# Antibody recognition of a transposase IS200-like domain-containing protein

The target is a transposase IS200-like domain-containing protein from the DPANN group.

Target sequence: MVSMSFEEIKTDARYNWQHVYFVSKKRRRVFLKEKTRAACKAAFEDAAQRFGFEIRELGFGGDYTHVHIMLNVPSRFSMQQTIQIFKSHSASKIFELIPNFLKMYPDREFWSGWRYYGSVGPMTEQVVKEYIRRQDVSQKKLPEFT

Starting antibody Fv, with heavy (HC) and light (LC) chains each numbered sequentially: VH: DVQLQESGPSLVKPSQTLSLTCSVTGDSVTSSDWSWIRKFPGNRLEYMGYVYKGGFTSYNPSLKSRISITRDTSKNQYYLDLNSVTTEDTATYYCANRSGNYWGQGTLVTVSA VL: DIVLTQSPATLSVTPGNSVSLSCRASQSLIGALHWYQQKSHESPRLLIKAASTRASGIPSRFSGSGSGTDFTLSINSVETEDFGMYFCQQAYSTNYTFGGGTKLEIK

Predicted structure:
């Protein structure tokens, strides 16, 4: 097992840390249920592994409508590609894992059109965890990026 | 160091259930995602399915009515059950982690009357 | 299902020469493709993940490229231990599929 501290990661030019988050379609409180949180976590971790991203931290908003992730984004991907990969592949996986969501979202759209990302400066692992957690609580309306 | 070892019968009759065990050492069966893959005669590989560390499964659609992948945390093992086998299920079966870094040695299972 | 077509089916090479193996997908994978090696009587061995990232412990003579439908595994200066089967596997969908393989054999 090879482990890097956040300090080691931030001094390595290969790392590009971004904070990204997604809101459920119609801002439904889908993350109230543990099963849904587990499926969403599995879906994002699955997409990250398949496309070569690294997730440092993942959390859910206190209003149960958001997921937040801290990503290392490889230089071969734009942020638009990154957001689209995570949105489309996590939604597909969530519907596979919990087919009953097709009753709530019959058009197979799990995520709203809202998307958000911002570069994260050098941080320790503990600071990264708290940053994600505080973003969940403090963000009631998010800017749209296109 | 992570190690995987398949075990189970080498001969199964048609219409029976093929049941295999993967014993995991060096990692907890609940800390990673685990897969079953098979290689048919003629060197064709098929990804059968996997179980996520959180317990959800994903199955190859062609096997979905017949396949089950389960875990036993007390024994640190995970399992393949493939129902209603035919001679077309004759293959070498591998357990592996989902990222593909660790593989068992494989076990040949022959389905014949 | 996403179909992966590997070519050539068999590639004969003299040790020391360089080769390239092709994997073509029926749709864009956006780089979600892995390469495996399987020698006789051995389990598959991960070589390249996500099109271009070498797996841990894989010699630098192995490299991968491609990001859409056309992917290449390159072996610079083939060594005698490199002979065997090579498979690509897509990870774009969660129904993972393999290519049919390329046999790398001594010329």

All structures and effects on binding described here are computed predictions, and none has been tested by experiment.

## 1. HC F56V/S99N

Introduced into the binder, HC F56V/S99N lowers the predicted affinity. In the starting design, HC Phe56 in CDR-H2 lies against target Lys35, Ala38, Ala39 and Leu97, while HC Ser99 in CDR-H3 rests on target Gln49. The candidate cannot be placed reliably on the target. Valine may be too short to cover the largely nonpolar patch under the ring, although either replacement could be responsible. The starting design remains the running best.

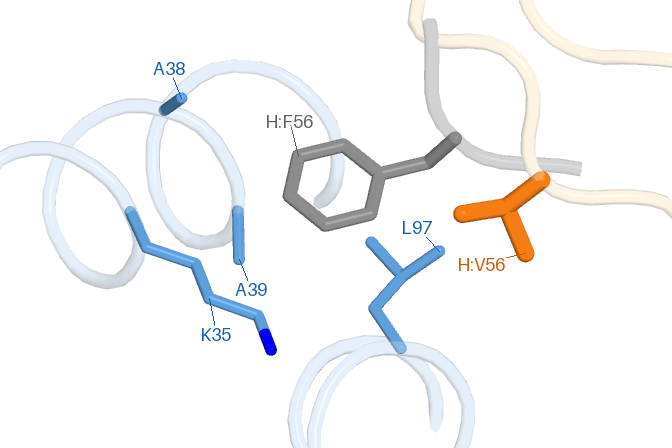
HC F56V with target Lys35, Ala38, Ala39 and Leu97, showing the old side chain in gray, the new one in orange and target residues in blue. These views use one predicted model apiece and draw its polar contacts as dashes; the text follows the consensus of the predictions, so the two can differ.

## 2. HC G54A

The HC G54A mutant is expected to bind more avidly than the running best. Neither glycine nor alanine makes a lasting target contact at this CDR-H2 position, so contacts do not explain the gain. Alanine restricts the backbone and might steady the loop between HC Tyr52 and HC Phe56. The replacement is carried forward.

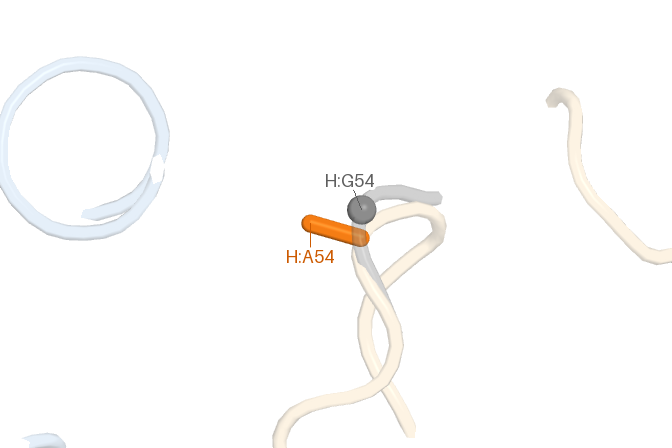
HC G54A, with no target residue near enough to be drawn.

## 3. LC L29Y/A50Q

The predicted effect of LC L29Y/A50Q on binding is strongly detrimental. LC Leu29 in CDR-L1 only grazes target Phe51, and LC Ala50 in CDR-L2 brushes target Arg50, Phe51, Gly52 and Arg76. With larger, more polar side chains at both positions, no dependable binding arrangement emerges. Crowding at either site is a possible cause, and neither replacement is kept.

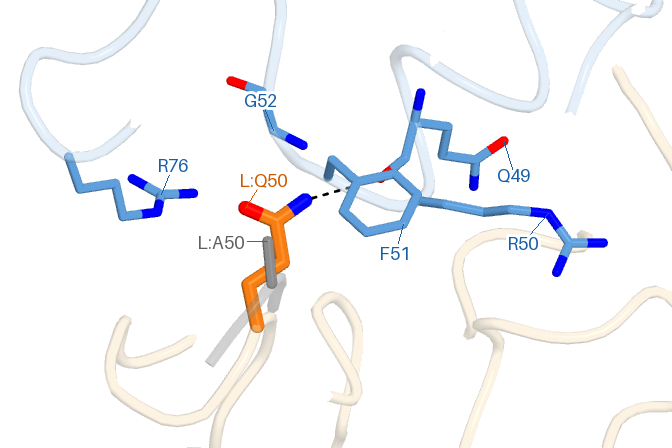
LC A50Q with target Gln49, Arg50, Phe51, Gly52 and Arg76.

## 4. LC A50S

Introducing LC A50S compromises the modeled affinity. Where alanine makes only glancing contacts, serine forms a hydrogen bond to the backbone of target Gly52. That bond may not repay the cost of stripping water from the hydroxyl, which suggests that a small nonpolar group suits the site better. LC Ala50 stays.

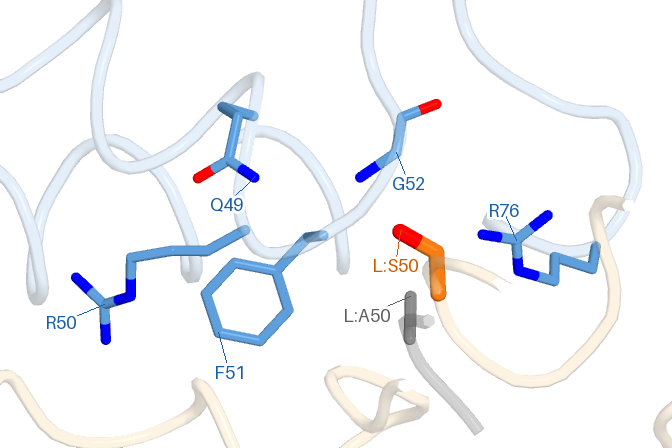
LC A50S with target Gln49, Arg50, Phe51, Gly52 and Arg76.

## 5. LC L29F

The LC L29F mutant is predicted to bind far less avidly than the running best. Leucine has only marginal contact with target Phe51, yet phenylalanine leaves the complex without a reliable model. An aromatic ring here may distort CDR-L1, which would also fit the tyrosine in candidate 3. LC Leu29 is retained.

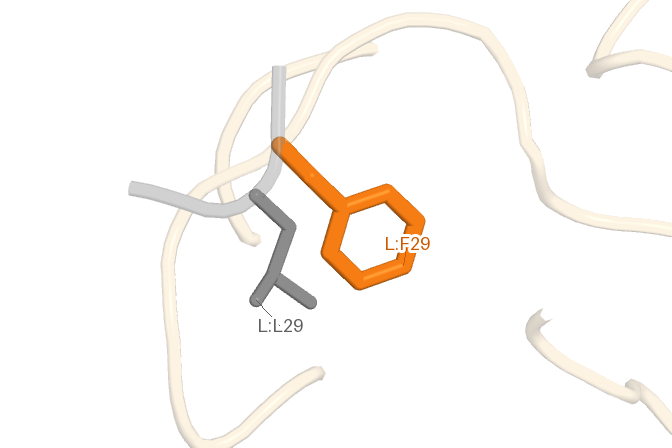
LC L29F, with no target residue near enough to be drawn.

## 6. HC F56E/LC Y96E

The computed effect of HC F56E/LC Y96E on binding is severely detrimental. HC Phe56 covers the target patch around Ala38, Ala39 and Leu97, while LC Tyr96 in CDR-L3 lightly touches target Asp46 and Arg50. The new contacts cannot be assigned with confidence. Both replacements trade a ring for a negative charge, plausibly unwelcome against a nonpolar surface or beside an aspartate, but their effects cannot be separated. The pair is dropped.

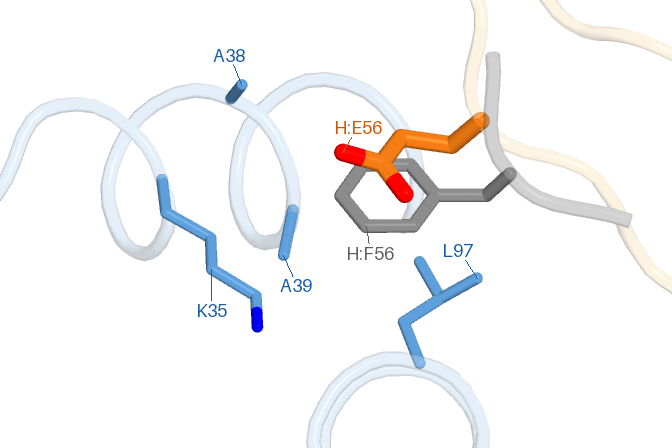
HC F56E with target Lys35, Ala38, Ala39 and Leu97.

## 7. HC Y52W/LC H34R

Built into the binder, HC Y52W/LC H34R gives a much lower predicted affinity. HC Tyr52 in CDR-H2 nestles against target Ala42, Asp46, Lys93 and Leu97, hydrogen bonding to the aspartate and the lysine. LC His34 in CDR-L1 skims target Gln49 and Arg50. The candidate has no well-defined bound position. Tryptophan is bulkier and lacks the hydroxyl, while arginine could repel target Arg50, so either might cause the loss. Neither is adopted.

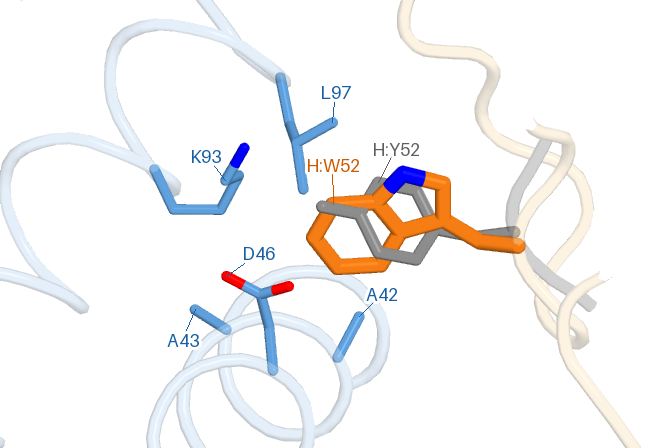
HC Y52W with target Ala42, Ala43, Asp46, Lys93 and Leu97.

## 8. LC Y92F/S93A

The LC Y92F/S93A mutant is expected to bind about as well as the running best. In CDR-L3, LC Phe92 preserves the tyrosine's backbone hydrogen bond to target Arg50 and its packing against target Phe51, but loses the packing against target His89. LC Ala93 bonds through its backbone to target Arg50, which serine only brushes.

Elsewhere, target Arg50 gains a hydrogen bond from HC Tyr50 and contact with LC Ala32, but comes near the like charge of HC Arg98. LC Thr94 no longer rests on target Lys93. These changes may offset one another, and the running best is unchanged.

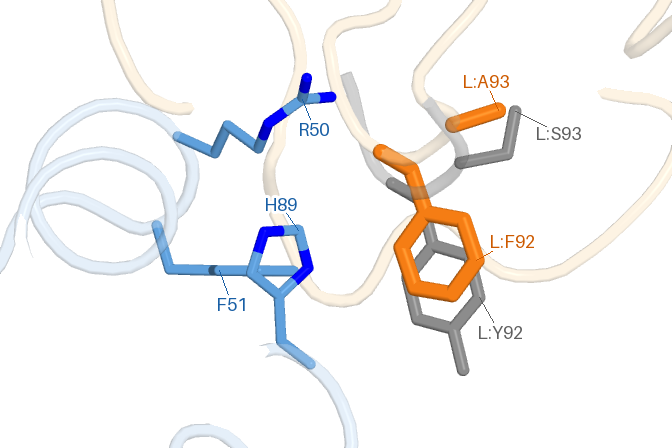
LC Y92F/S93A with target Arg50, Phe51 and His89.

## 9. LC Y92F/Y96F

The modeled effect of LC Y92F/Y96F on binding is favorable. LC Phe92 keeps the tyrosine's contacts with target Arg50, Phe51 and His89 and adds a backbone hydrogen bond to the histidine. LC Phe96 settles against target Arg50, which tyrosine scarcely reaches, and HC Arg98 gains packing against target Asp46. Removing the hydroxyls may allow a closer fit, although neither replacement is tested alone. Both enter the running best.

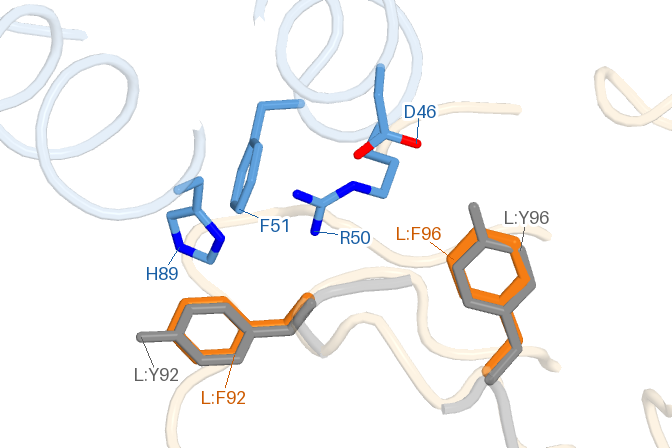
LC Y92F/Y96F with target Asp46, Arg50, Phe51 and His89.

## 10. HC F56M/S58M

With HC F56M/S58M in the binder, the computed affinity falls sharply. These CDR-H2 replacements remove the ring lying on target Lys35, Ala38, Ala39 and Leu97, and the serine that hydrogen bonds to target Glu96. No trustworthy complex results. Flexible methionine probably substitutes poorly for a flat ring, a short polar group, or both. The pair is discarded.

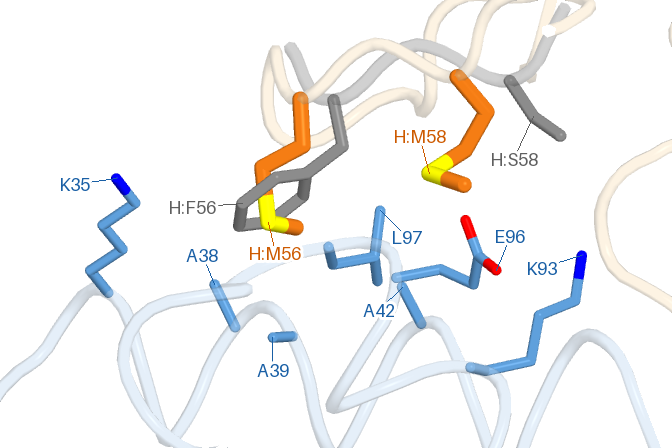
HC F56M/S58M with target Lys35, Ala38, Ala39, Ala42, Lys93, Glu96 and Leu97.

## 11. LC T94N

The LC T94N mutant is predicted to bind far more avidly than the running best. Threonine at this CDR-L3 position simply leans on target Lys93. Asparagine keeps that contact and adds hydrogen bonds to target Arg50, Ser92 and Glu96. Its amide reaches farther and offers separate donor and acceptor groups, which probably suits this cluster of mixed charge.

HC Tyr50 also gains a hydrogen bond to target Lys93, and the LC Ser93 backbone bonds to target Arg50, while LC Ile30 loses its packing against target Phe51. The replacement is carried forward.

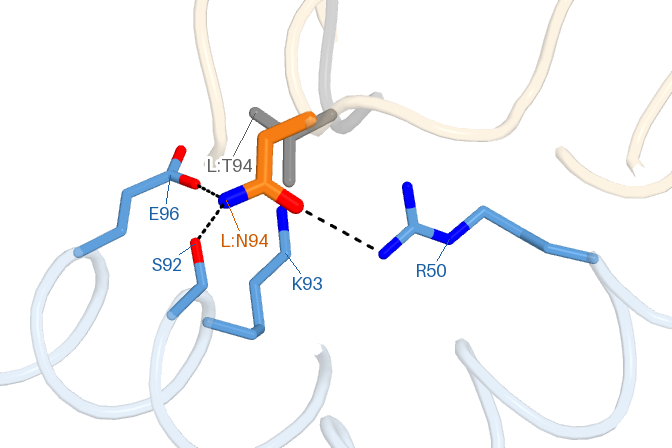
LC T94N with target Arg50, Ser92, Lys93 and Glu96.

## 12. HC Y52T

The predicted effect of HC Y52T on binding is highly detrimental. Tyrosine bridges target Asp46 and Lys93 and lies against target Ala42 and Leu97. Threonine holds no persistent contact, presumably because it is too short. HC Tyr50 picks up a hydrogen bond to target Asp46, but HC Ser99 loses its packing against target Gln49. HC Tyr52 stays.

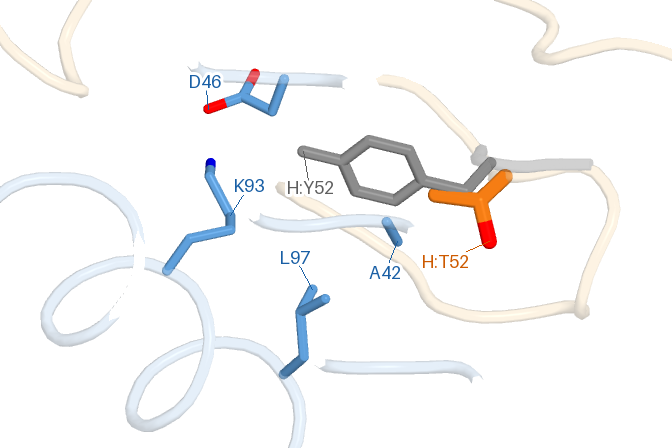
HC Y52T with target Ala42, Asp46, Lys93 and Leu97.

## 13. HC S99E

Introduced into the binder, HC S99E leaves the predicted affinity roughly conserved. Glutamate rests on target Gln49 as serine does and forms no new salt bridge, so its charge seems tolerated without benefit. The running best keeps serine.

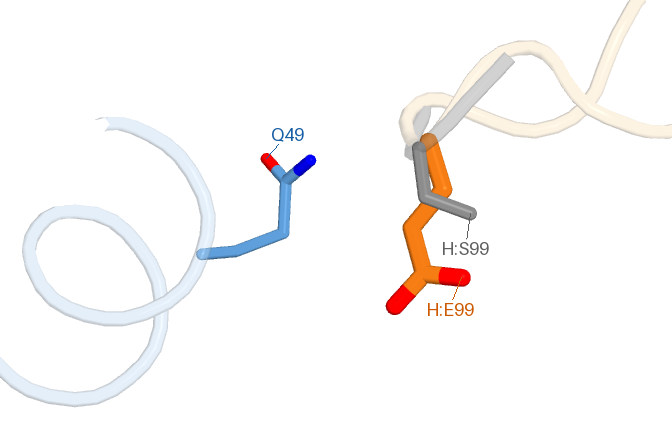
HC S99E with target Gln49.

## 14. HC F56Q

The HC F56Q mutant is expected to bind much less avidly than the running best. Glutamine retains packing against target Leu97 but gives up target Lys35, Ala38 and Ala39. HC Tyr52 also loses its packing against target Ala42 and Leu97, and HC Tyr50 its hydrogen bond to target Lys93. The ring appears both to cover the patch and to support its neighbors, consistent with the paired candidates carrying valine, glutamate or methionine here. HC Phe56 is retained.

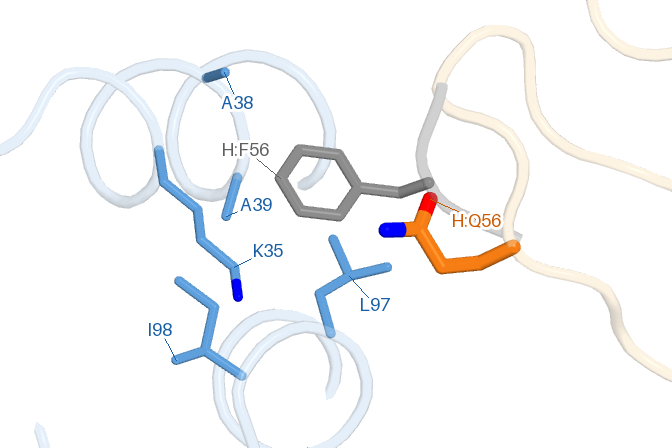
HC F56Q with target Lys35, Ala38, Ala39, Leu97 and Ile98.

## What the target wants from a binder

The overall best is candidate 11, which combines HC G54A with LC Y92F/T94N/Y96F and is predicted to bind far better than the starting design, through a confidently modeled interface.

Final sequence: VH: DVQLQESGPSLVKPSQTLSLTCSVTGDSVTSSDWSWIRKFPGNRLEYMGYVYKAGFTSYNPSLKSRISITRDTSKNQYYLDLNSVTTEDTATYYCANRSGNYWGQGTLVTVSA VL: DIVLTQSPATLSVTPGNSVSLSCRASQSLIGALHWYQQKSHESPRLLIKAASTRASGIPSRFSGSGSGTDFTLSINSVETEDFGMYFCQQAFSNNFTFGGGTKLEIK

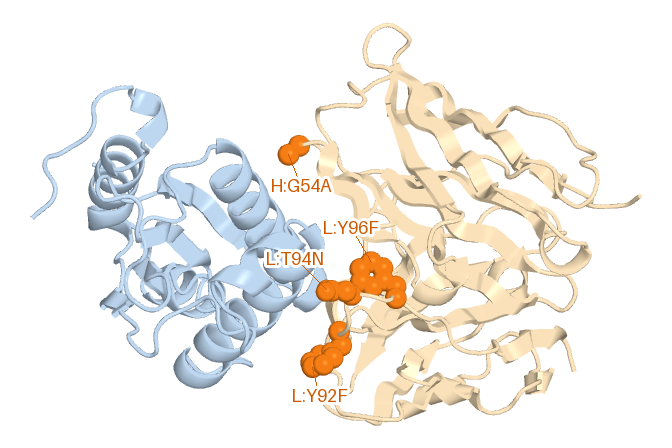
The final complex, with the target in pale blue, the binder in pale orange and side chains that differ from the start as orange spheres.

On the heavy chain, the predictions favor aromatic rings against the target's helices: HC Phe56 over target Ala38, Ala39 and Leu97, and HC Tyr52 bridging target Asp46 and Lys93. Between these rings, HC Ala54 is preferred to glycine. HC Tyr50 and HC Ser58 supply further hydrogen bonds, and HC Arg98 forms a salt bridge with target Asp46, though their individual contributions are untested.

On the light chain, they favor the amide of LC Asn94 among target Arg50, Ser92 and Glu96. They also favor the combination of LC Phe92, against target Phe51 and His89, and LC Phe96, against target Arg50, which the CDR-L3 backbone helps to hold.

The predictions argue against removing the rings of HC Tyr52 or HC Phe56, making LC Leu29 aromatic, or making LC Ala50 polar. Polar groups appear most useful where they meet complementary partners while preserving their position's packing, since an added hydrogen bond alone does not ensure a predicted gain.